# Editing a minibinder against a phage tail assembly chaperone

The starting design is a helical minibinder of 92 residues. It sits against its target, a phage tail assembly chaperone from Veillonella magna, mainly through helix 1, with helix 4 alongside.

Target sequence: MAVNVQDLISKKESIEAKKKQTYDFDTSIGTVTATMPSLSFMAEMSTMDDTSEAEQFLVLSMITEPNLKDKELQQAYECVEPIDIVRKLFLPGEIGELTKAILRTAGFGKGIEAKLHDELKN

Starting design: GRRLSRRERRAAMLRRQARNILRLFARAVADDAEDDEQRELEDFLARGTEEVDETPDDDDFIAILQSLEQYAVERGFDALARFFRFLLRQAQ

This is the structural model for those sequences.
Amino acid sequence: MAVNVQDLISKKESIEAKKKQTYDFDTSIGTVTATMPSLSFMAEMSTMDDTSEAEQFLVLSMITEPNLKDKELQQAYECVEPIDIVRKLFLPGEIGELTKAILRTAGFGKGIEAKLHDELKN
Amino acid sequence: GRRLSRRERRAAMLRRQARNILRLFARAVADDAEDDEQRELEDFLARGTEEVDETPDDDDFIAILQSLEQYAVERGFDALARFFRFLLRQAQ
Repeated sequence: MAVNVQDLISKKESIEAKKKQTYDFDTSIGTVTATMPSLSFMAEMSTMDDTSEAEQFLVLSMITEPNLKDKELQQAYECVEPIDIVRKLFLPGEIGELTKAILRTAGFGKGIEAKLHDELKN
Repeated sequence: GRRLSRRERRAAMLRRQARNILRLFARAVADDAEDDEQRELEDFLARGTEEVDETPDDDDFIAILQSLEQYAVERGFDALARFFRFLLRQAQ
């Protein structure tokens, strides 16, 4: 379906809200809120050889609520590095399942289908 | 030990990055394919991983990245296509 300028103007707030979307996920520690990974984040994650560590990094970085990097939380769980909290809060298999849920929600396995439109300029 | 040239280090990094992303997405879709689209993505990721792992020459590897990006574009795997294009820019 072709979109026109008036549609875009009327949808401005909706479009801007979708770019800032966060999503809730039910976990063993309660509901957490996460944002979706950007290309720049994926590029950074791609430098990690250990898949389990990459998954932990994604979980640490994408969750915005609760704040997993909170200083008191980190100290209470005796974290040496911020990423340590992920293994200390979540069940072993849960980190992998949360990674799957985030990547699927982000749609990194699907593209936007494009159609060539330049013949309509006539 | 053996010292790698700047070019060899860059090529090794690109292989590593491609492999890591392919493995991560493969885990995300493995054994959970619910429709044909997920199965097609799983097949693409498995083939890409095999090609990355089996290519011995760095110049052939760049050609592999070009093929991966092209296939991802053709299939609509836009996020993966952008990521492979990013890696290709690193190679240039």

On helix 1, binder R16, Q17 and N20 make polar contacts with the target stretch from S46 to D49, while binder L24, F25 and A28 meet a largely nonpolar surface that includes target M42, M45, L103 and F108. On helix 4, binder F83 and F86 rest on target A43. Salt bridges reach target E55, R104 and K110.

All structures and outcomes here are computed predictions, not experimental measurements. Each trial edits the parent, meaning the best design so far, and edits always name binder residues.

## Trial 1: I21L

Q: Does I21L give stronger predicted binding than the parent?

A: No, predicted binding weakens. Isoleucine on helix 1 lies against target S46. Leucine keeps that contact and adds target M42, while binder F83 leaves target S46. Both side chains are nonpolar and equal in size, so shape may be what matters.

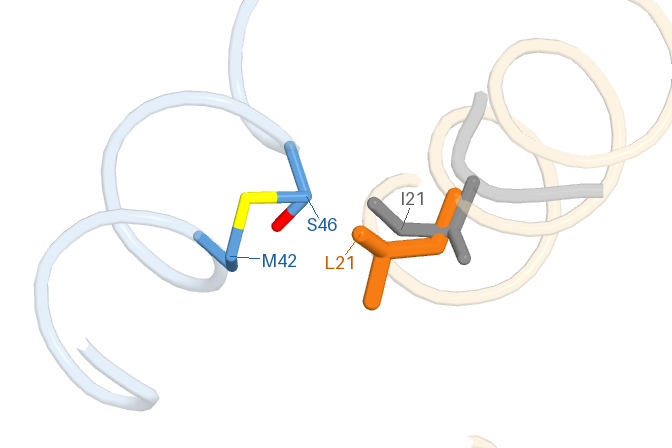
I21L beside target M42 and S46, with the old side chain gray, the new one orange and target residues blue. The close-ups each come from a single predicted structure, whose polar contacts are dashed; the discussion ignores those that don't recur across predictions.

## Trial 2: R16T

Q: Is R16T predicted to be better, worse or a tie?

A: Worse. Arginine on helix 1 hydrogen-bonds to the backbone of target T47 and forms a salt bridge with target D49. Threonine only grazes this stretch, and being short and uncharged, it probably cannot replace those links.

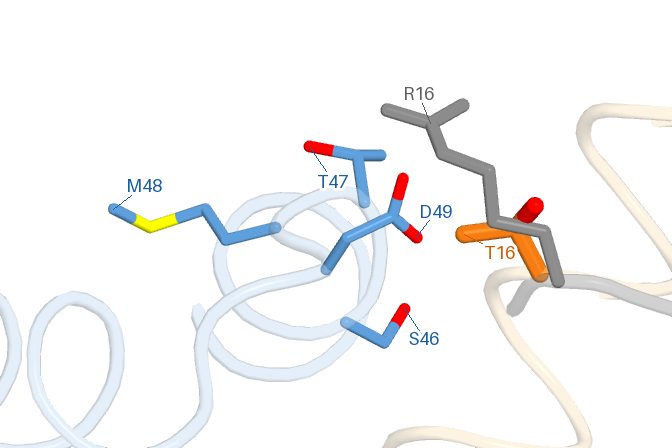
R16T with target S46, T47, M48 and D49.

## Trial 3: V29I

Q: Which is predicted to bind more strongly, V29I or the parent?

A: Neither; they look equivalent, so valine stays. On helix 1 it just brushes target R104, whereas isoleucine settles against target L103. Binder F83 loses target S46 here too, so that loss need not carry a penalty.

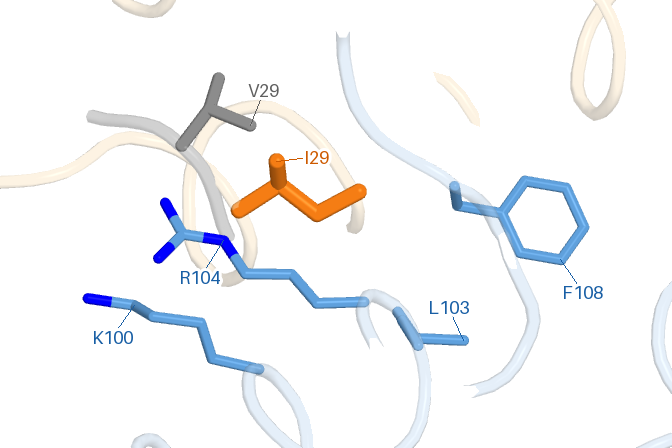
V29I with target K100, L103, R104 and F108.

## Trial 4: N20H

Q: Does N20H strengthen modelled binding?

A: No, modelled binding weakens sharply. Asparagine on helix 1 hydrogen-bonds to target D49 and to the backbone of target S46 and M48. The variant has no reliable pose, perhaps because a bulkier ring cannot reproduce that geometry.

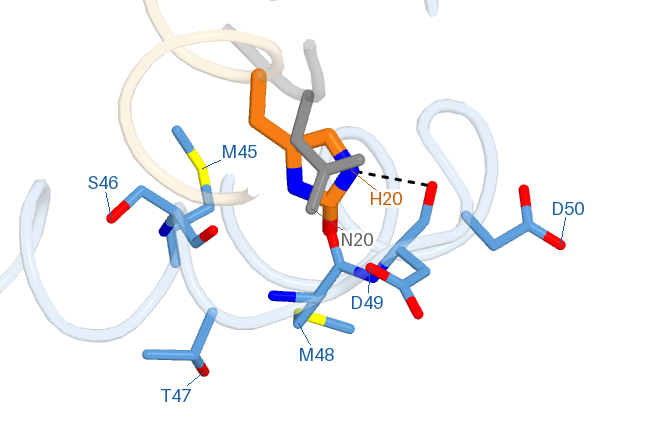
N20H with target M45, S46, T47, M48, D49 and D50.

## Trial 5: D78Y

Q: Which tag fits the prediction for D78Y: better, worse or tie?

A: Tie, and the parent stands. Aspartate on helix 4 hardly reaches target K110 and G111, while tyrosine leans on that glycine. Contacts elsewhere are both gained and lost, with no clear net benefit.

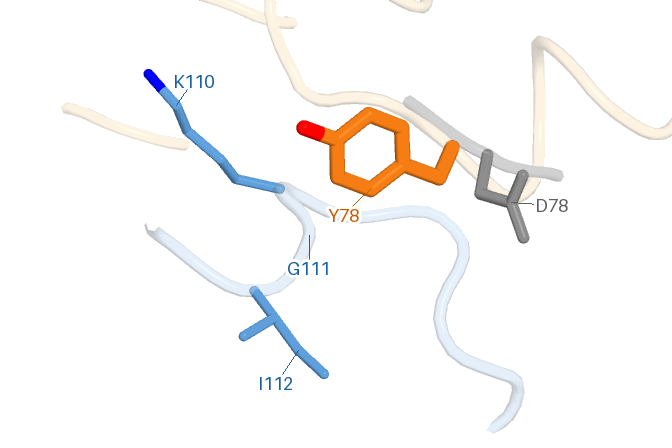
D78Y with target K110, G111 and I112.

## Trial 6: L80I

Q: How does L80I rank against the parent in predicted binding?

A: They look level, so leucine remains. Either side chain at this helix 4 position only skims target F108, which may explain why the swap matters little.

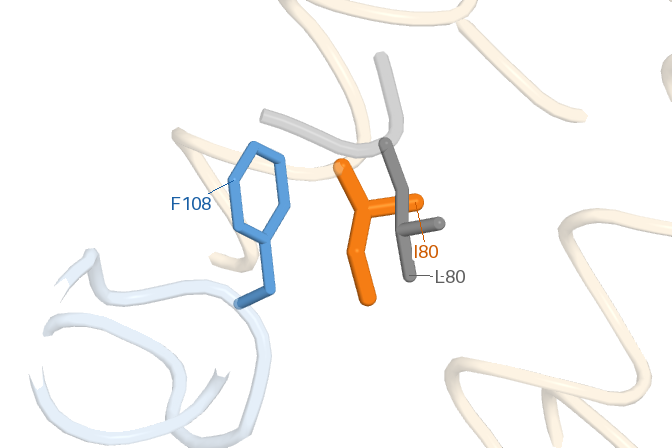
L80I with target F108.

## Trial 7: L41Y

Q: Is L41Y expected to bind more tightly than the parent?

A: No, predicted binding roughly matches, and the edit is not kept. Leucine on helix 2 has no lasting target contact. Tyrosine hydrogen-bonds to the backbone of target F108 and lies against target G109 and K110. Among other changes, binder E37 nears target E113, and those like charges may offset the gains.

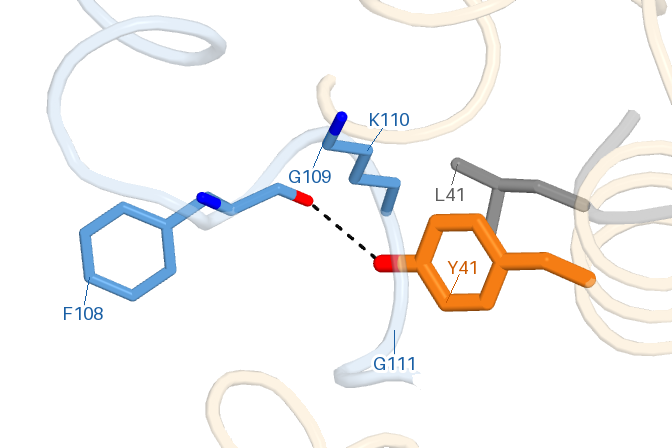
L41Y with target F108, G109, K110 and G111.

## Trial 8: L24R

Q: Does L24R come out better, worse or tied?

A: Far worse in the prediction. Leucine on helix 1 nestles against target M45 and L103. With arginine, the binder cannot be placed with confidence. Burying a charge against these nonpolar side chains is a likely cause.

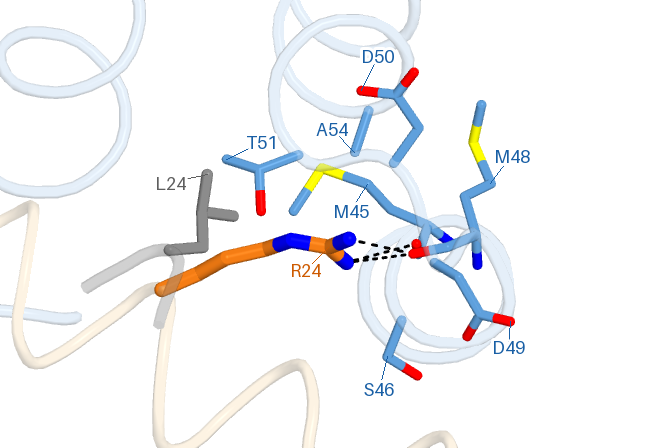
L24R with target M45, S46, M48, D49, D50, T51 and A54.

## Trial 9: R27K

Q: Between R27K and the parent, which has the stronger computed binding?

A: Neither, so arginine stays. On helix 1 it touches target T51 and pairs with target E55. Lysine gives up the threonine contact but preserves the salt bridge, suggesting that either positive side chain serves.

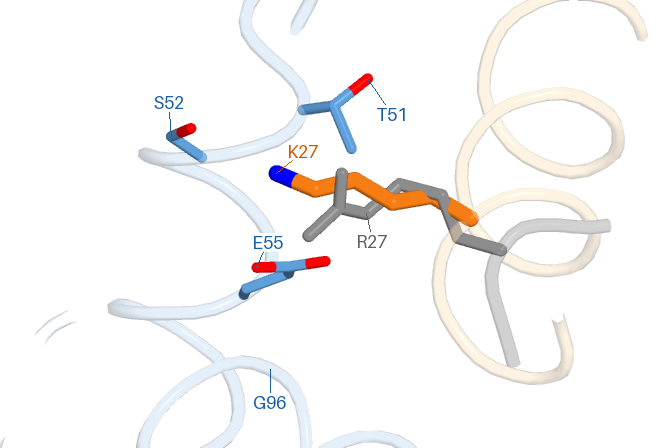
R27K with target T51, S52, E55 and G96.

## Trial 10: Q17R

Q: Does Q17R bring stronger predicted binding?

A: Yes, and the variant becomes the parent. Glutamine on helix 1 hydrogen-bonds to target S46 and rests on target S46 and T47. Arginine retains only the packing against the serine. Elsewhere, binder I21 gains target M42 and binder L41 gains target F108. The benefit may be indirect, since arginine's own contacts do not explain it.

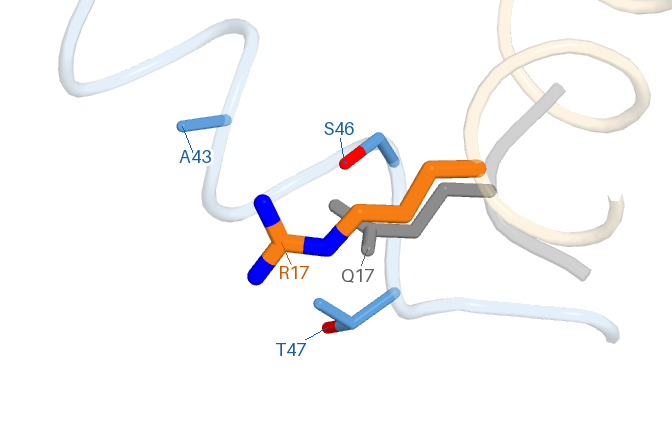
Q17R with target A43, S46 and T47.

## Trial 11: L41Y

Q: On the parent carrying Q17R, is L41Y better, worse or a tie?

A: Far worse, as modelled. Binder L41 now rests on target F108, and the tyrosine variant yields no trustworthy pose. There may no longer be room for the larger ring. An edit that tied on one parent can be costly on another.

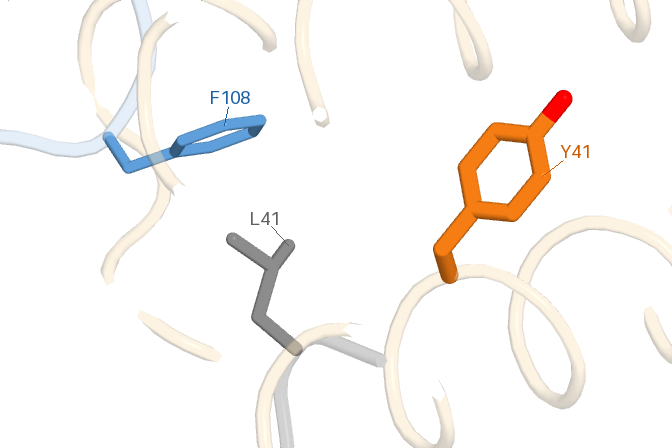
L41Y laid onto the earlier design's pose, with target F108.

## Trial 12: F86L

Q: Which is expected to hold the target more firmly, F86L or the parent?

A: The parent is predicted to bind more strongly. Phenylalanine on helix 4 spans target L39 and A43, whereas leucine reaches only the first. The ring probably covers this nonpolar patch more fully.

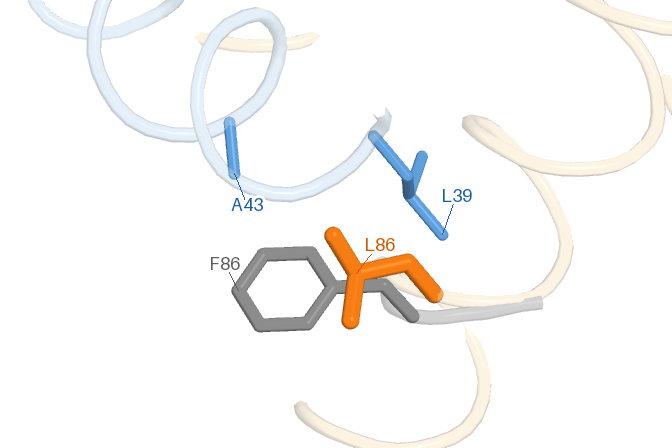
F86L with target L39 and A43.

## Trial 13: A79L

Q: Does A79L improve on the parent's computed binding?

A: Yes, computed binding strengthens, and A79L is carried forward with Q17R. Alanine on helix 4 scarcely meets target M42, while leucine presses against target P37 and M42. The longer side chain plausibly fills space over this nonpolar surface.

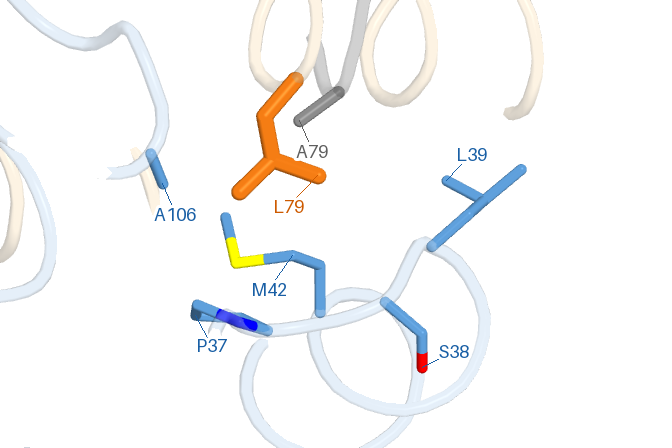
A79L with target P37, S38, L39, M42 and A106.

## Trial 14: R17Q

Q: Is the reversal R17Q predicted to be better, worse or a tie?

A: A tie, so arginine is retained. In this parent it hydrogen-bonds to target S46 and the backbone of target A43. Glutamine keeps the serine bond, loses the backbone bond and touches target T47. Arginine's earlier advantage is not evident with A79L present, and the contacts do not show why.

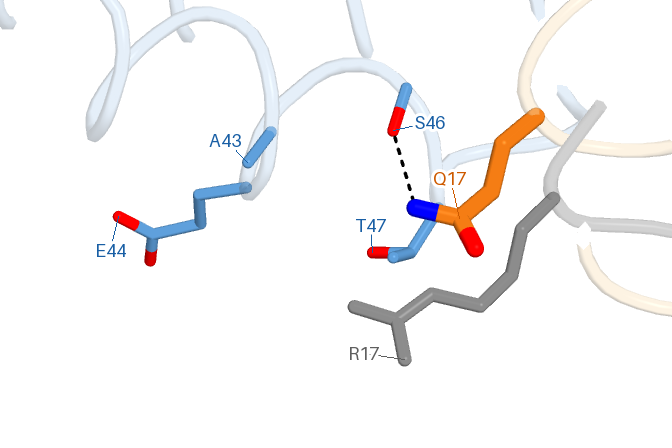
R17Q with target A43, E44, S46 and T47.

## Trial 15: N20D

Q: Which ranks higher for predicted binding, N20D or the parent?

A: The parent, by a wide margin. Its asparagine still bonds to target S46, M48 and D49, while the variant's placement is uncertain. Aspartate is similar in size but lacks the amide's hydrogen-bond donor, and its charge may repel target D49.

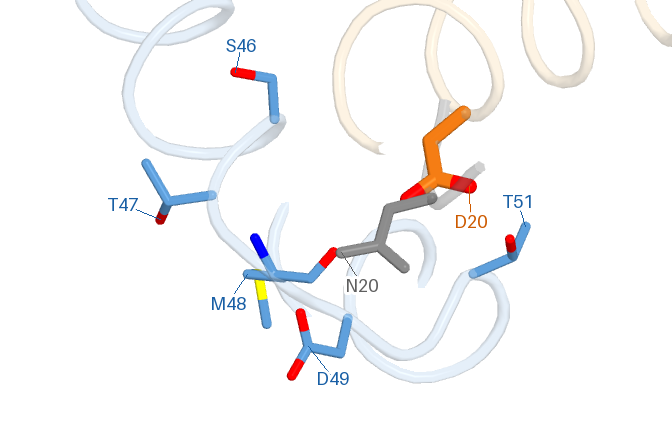
N20D with target S46, T47, M48, D49 and T51.

## Trial 16: D32A

Q: Does D32A lead to stronger modelled binding?

A: Yes, and the edit joins the parent. Aspartate in the loop after helix 1 forms a salt bridge with target R104. Alanine still touches that arginine without the charge pairing, and binder L24 loses target L103. These losses do not explain the gain. Possibly the bridge did not repay the cost of stripping water from the aspartate.

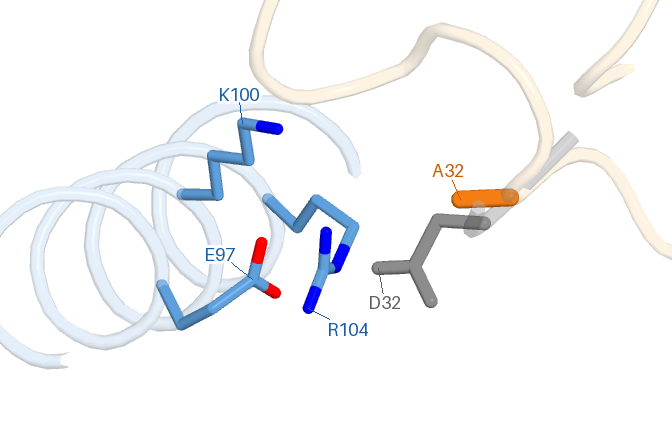
D32A with target E97, K100 and R104.

## Trial 17: V29L

Q: Better, worse or tie: what is the prediction for V29L?

A: Worse. Valine and leucine both contact target F108, and the variant even adds packing through binder F77 and F83. The contacts leave this unexplained. Since isoleucine tied on an earlier parent, branching near the backbone may suit the position.

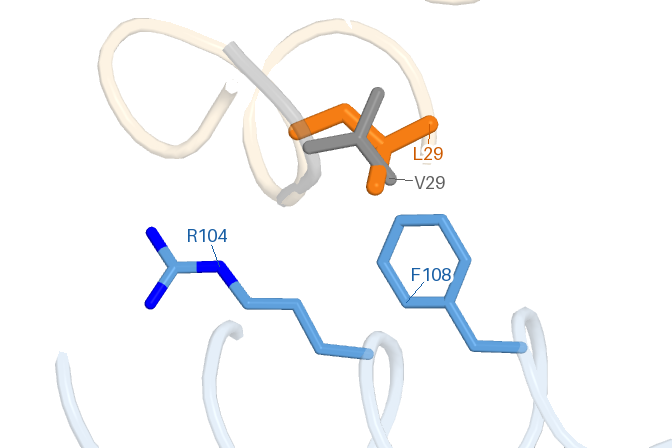
V29L with target R104 and F108.

## Trial 18: I21E

Q: Of I21E and the parent, which is modelled to bind more strongly?

A: The parent, by far. Isoleucine now sits against target M42, M45 and S46, and the glutamate variant finds no dependable pose. A charge is probably poorly tolerated beside these methionines, where even leucine fared worse earlier.

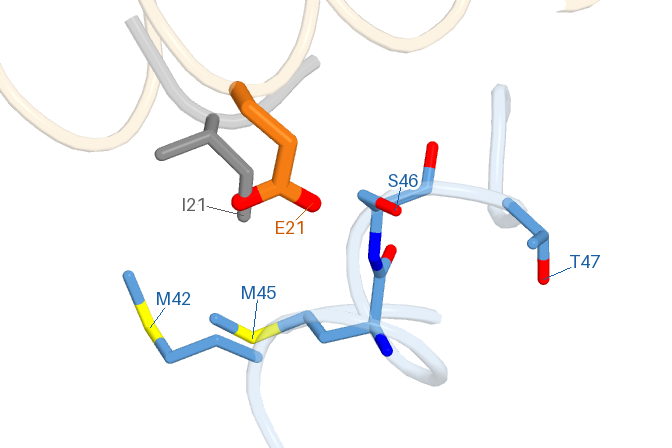
I21E laid onto the earlier design's pose, with target M42, M45, S46 and T47.

## Trial 19: N20W

Q: Does N20W raise predicted binding above the parent's?

A: No, predicted binding falls steeply. Tryptophan lies on target M45 and S46 but makes none of asparagine's hydrogen bonds. The pose shifts, binder R16 loses its salt bridge to target D49, and binder I21 leaves target M42 and M45. As with histidine and aspartate, the likely problem is losing a small, well-placed amide.

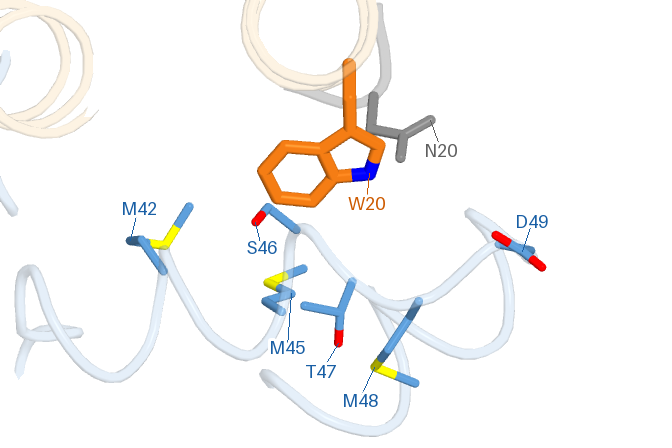
N20W with target M42, M45, S46, T47, M48 and D49.

## The final design

The best design carries Q17R, D32A and A79L. It is predicted to bind far better than the start, and its interface is modelled with confidence.

Final sequence: GRRLSRRERRAAMLRRRARNILRLFARAVADAAEDDEQRELEDFLARGTEEVDETPDDDDFIAILQSLEQYAVERGFDLLARFFRFLLRQAQ

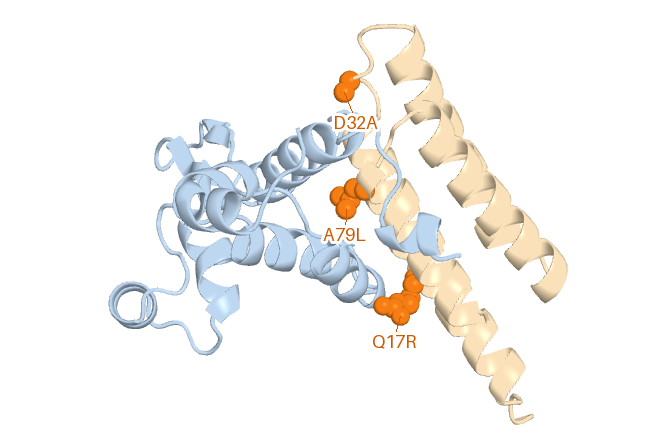
The whole final complex, with the target pale blue, the binder pale orange and the side chains changed by Q17R, D32A and A79L as orange spheres.

## What this target wants

The predictions favor a helix that joins precise polar contacts to close nonpolar packing. Facing target S46 to D49, they favor asparagine at binder position 20 and arginine at 16. Arginine at binder position 17 matches or beats glutamine, depending on the parent. Near target M42 and M45, they favor isoleucine at binder position 21 and leucine at 24.

On helix 4, they favor enough nonpolar bulk to reach the surface: binder L79 against target P37 and M42, and binder F86 against target A43. Arginine and lysine serve alike at binder position 27, opposite target E55, while alanine is preferred to aspartate at binder position 32.

They argue against replacing binder N20, putting charge at binder positions 21 or 24, shortening binder R16 or F86, and using leucine at binder positions 21 or 29. Tyrosine at binder position 41 is also disfavored once the leucine there meets target F108. Extra contacts at the edge of the site do not by themselves improve predicted binding.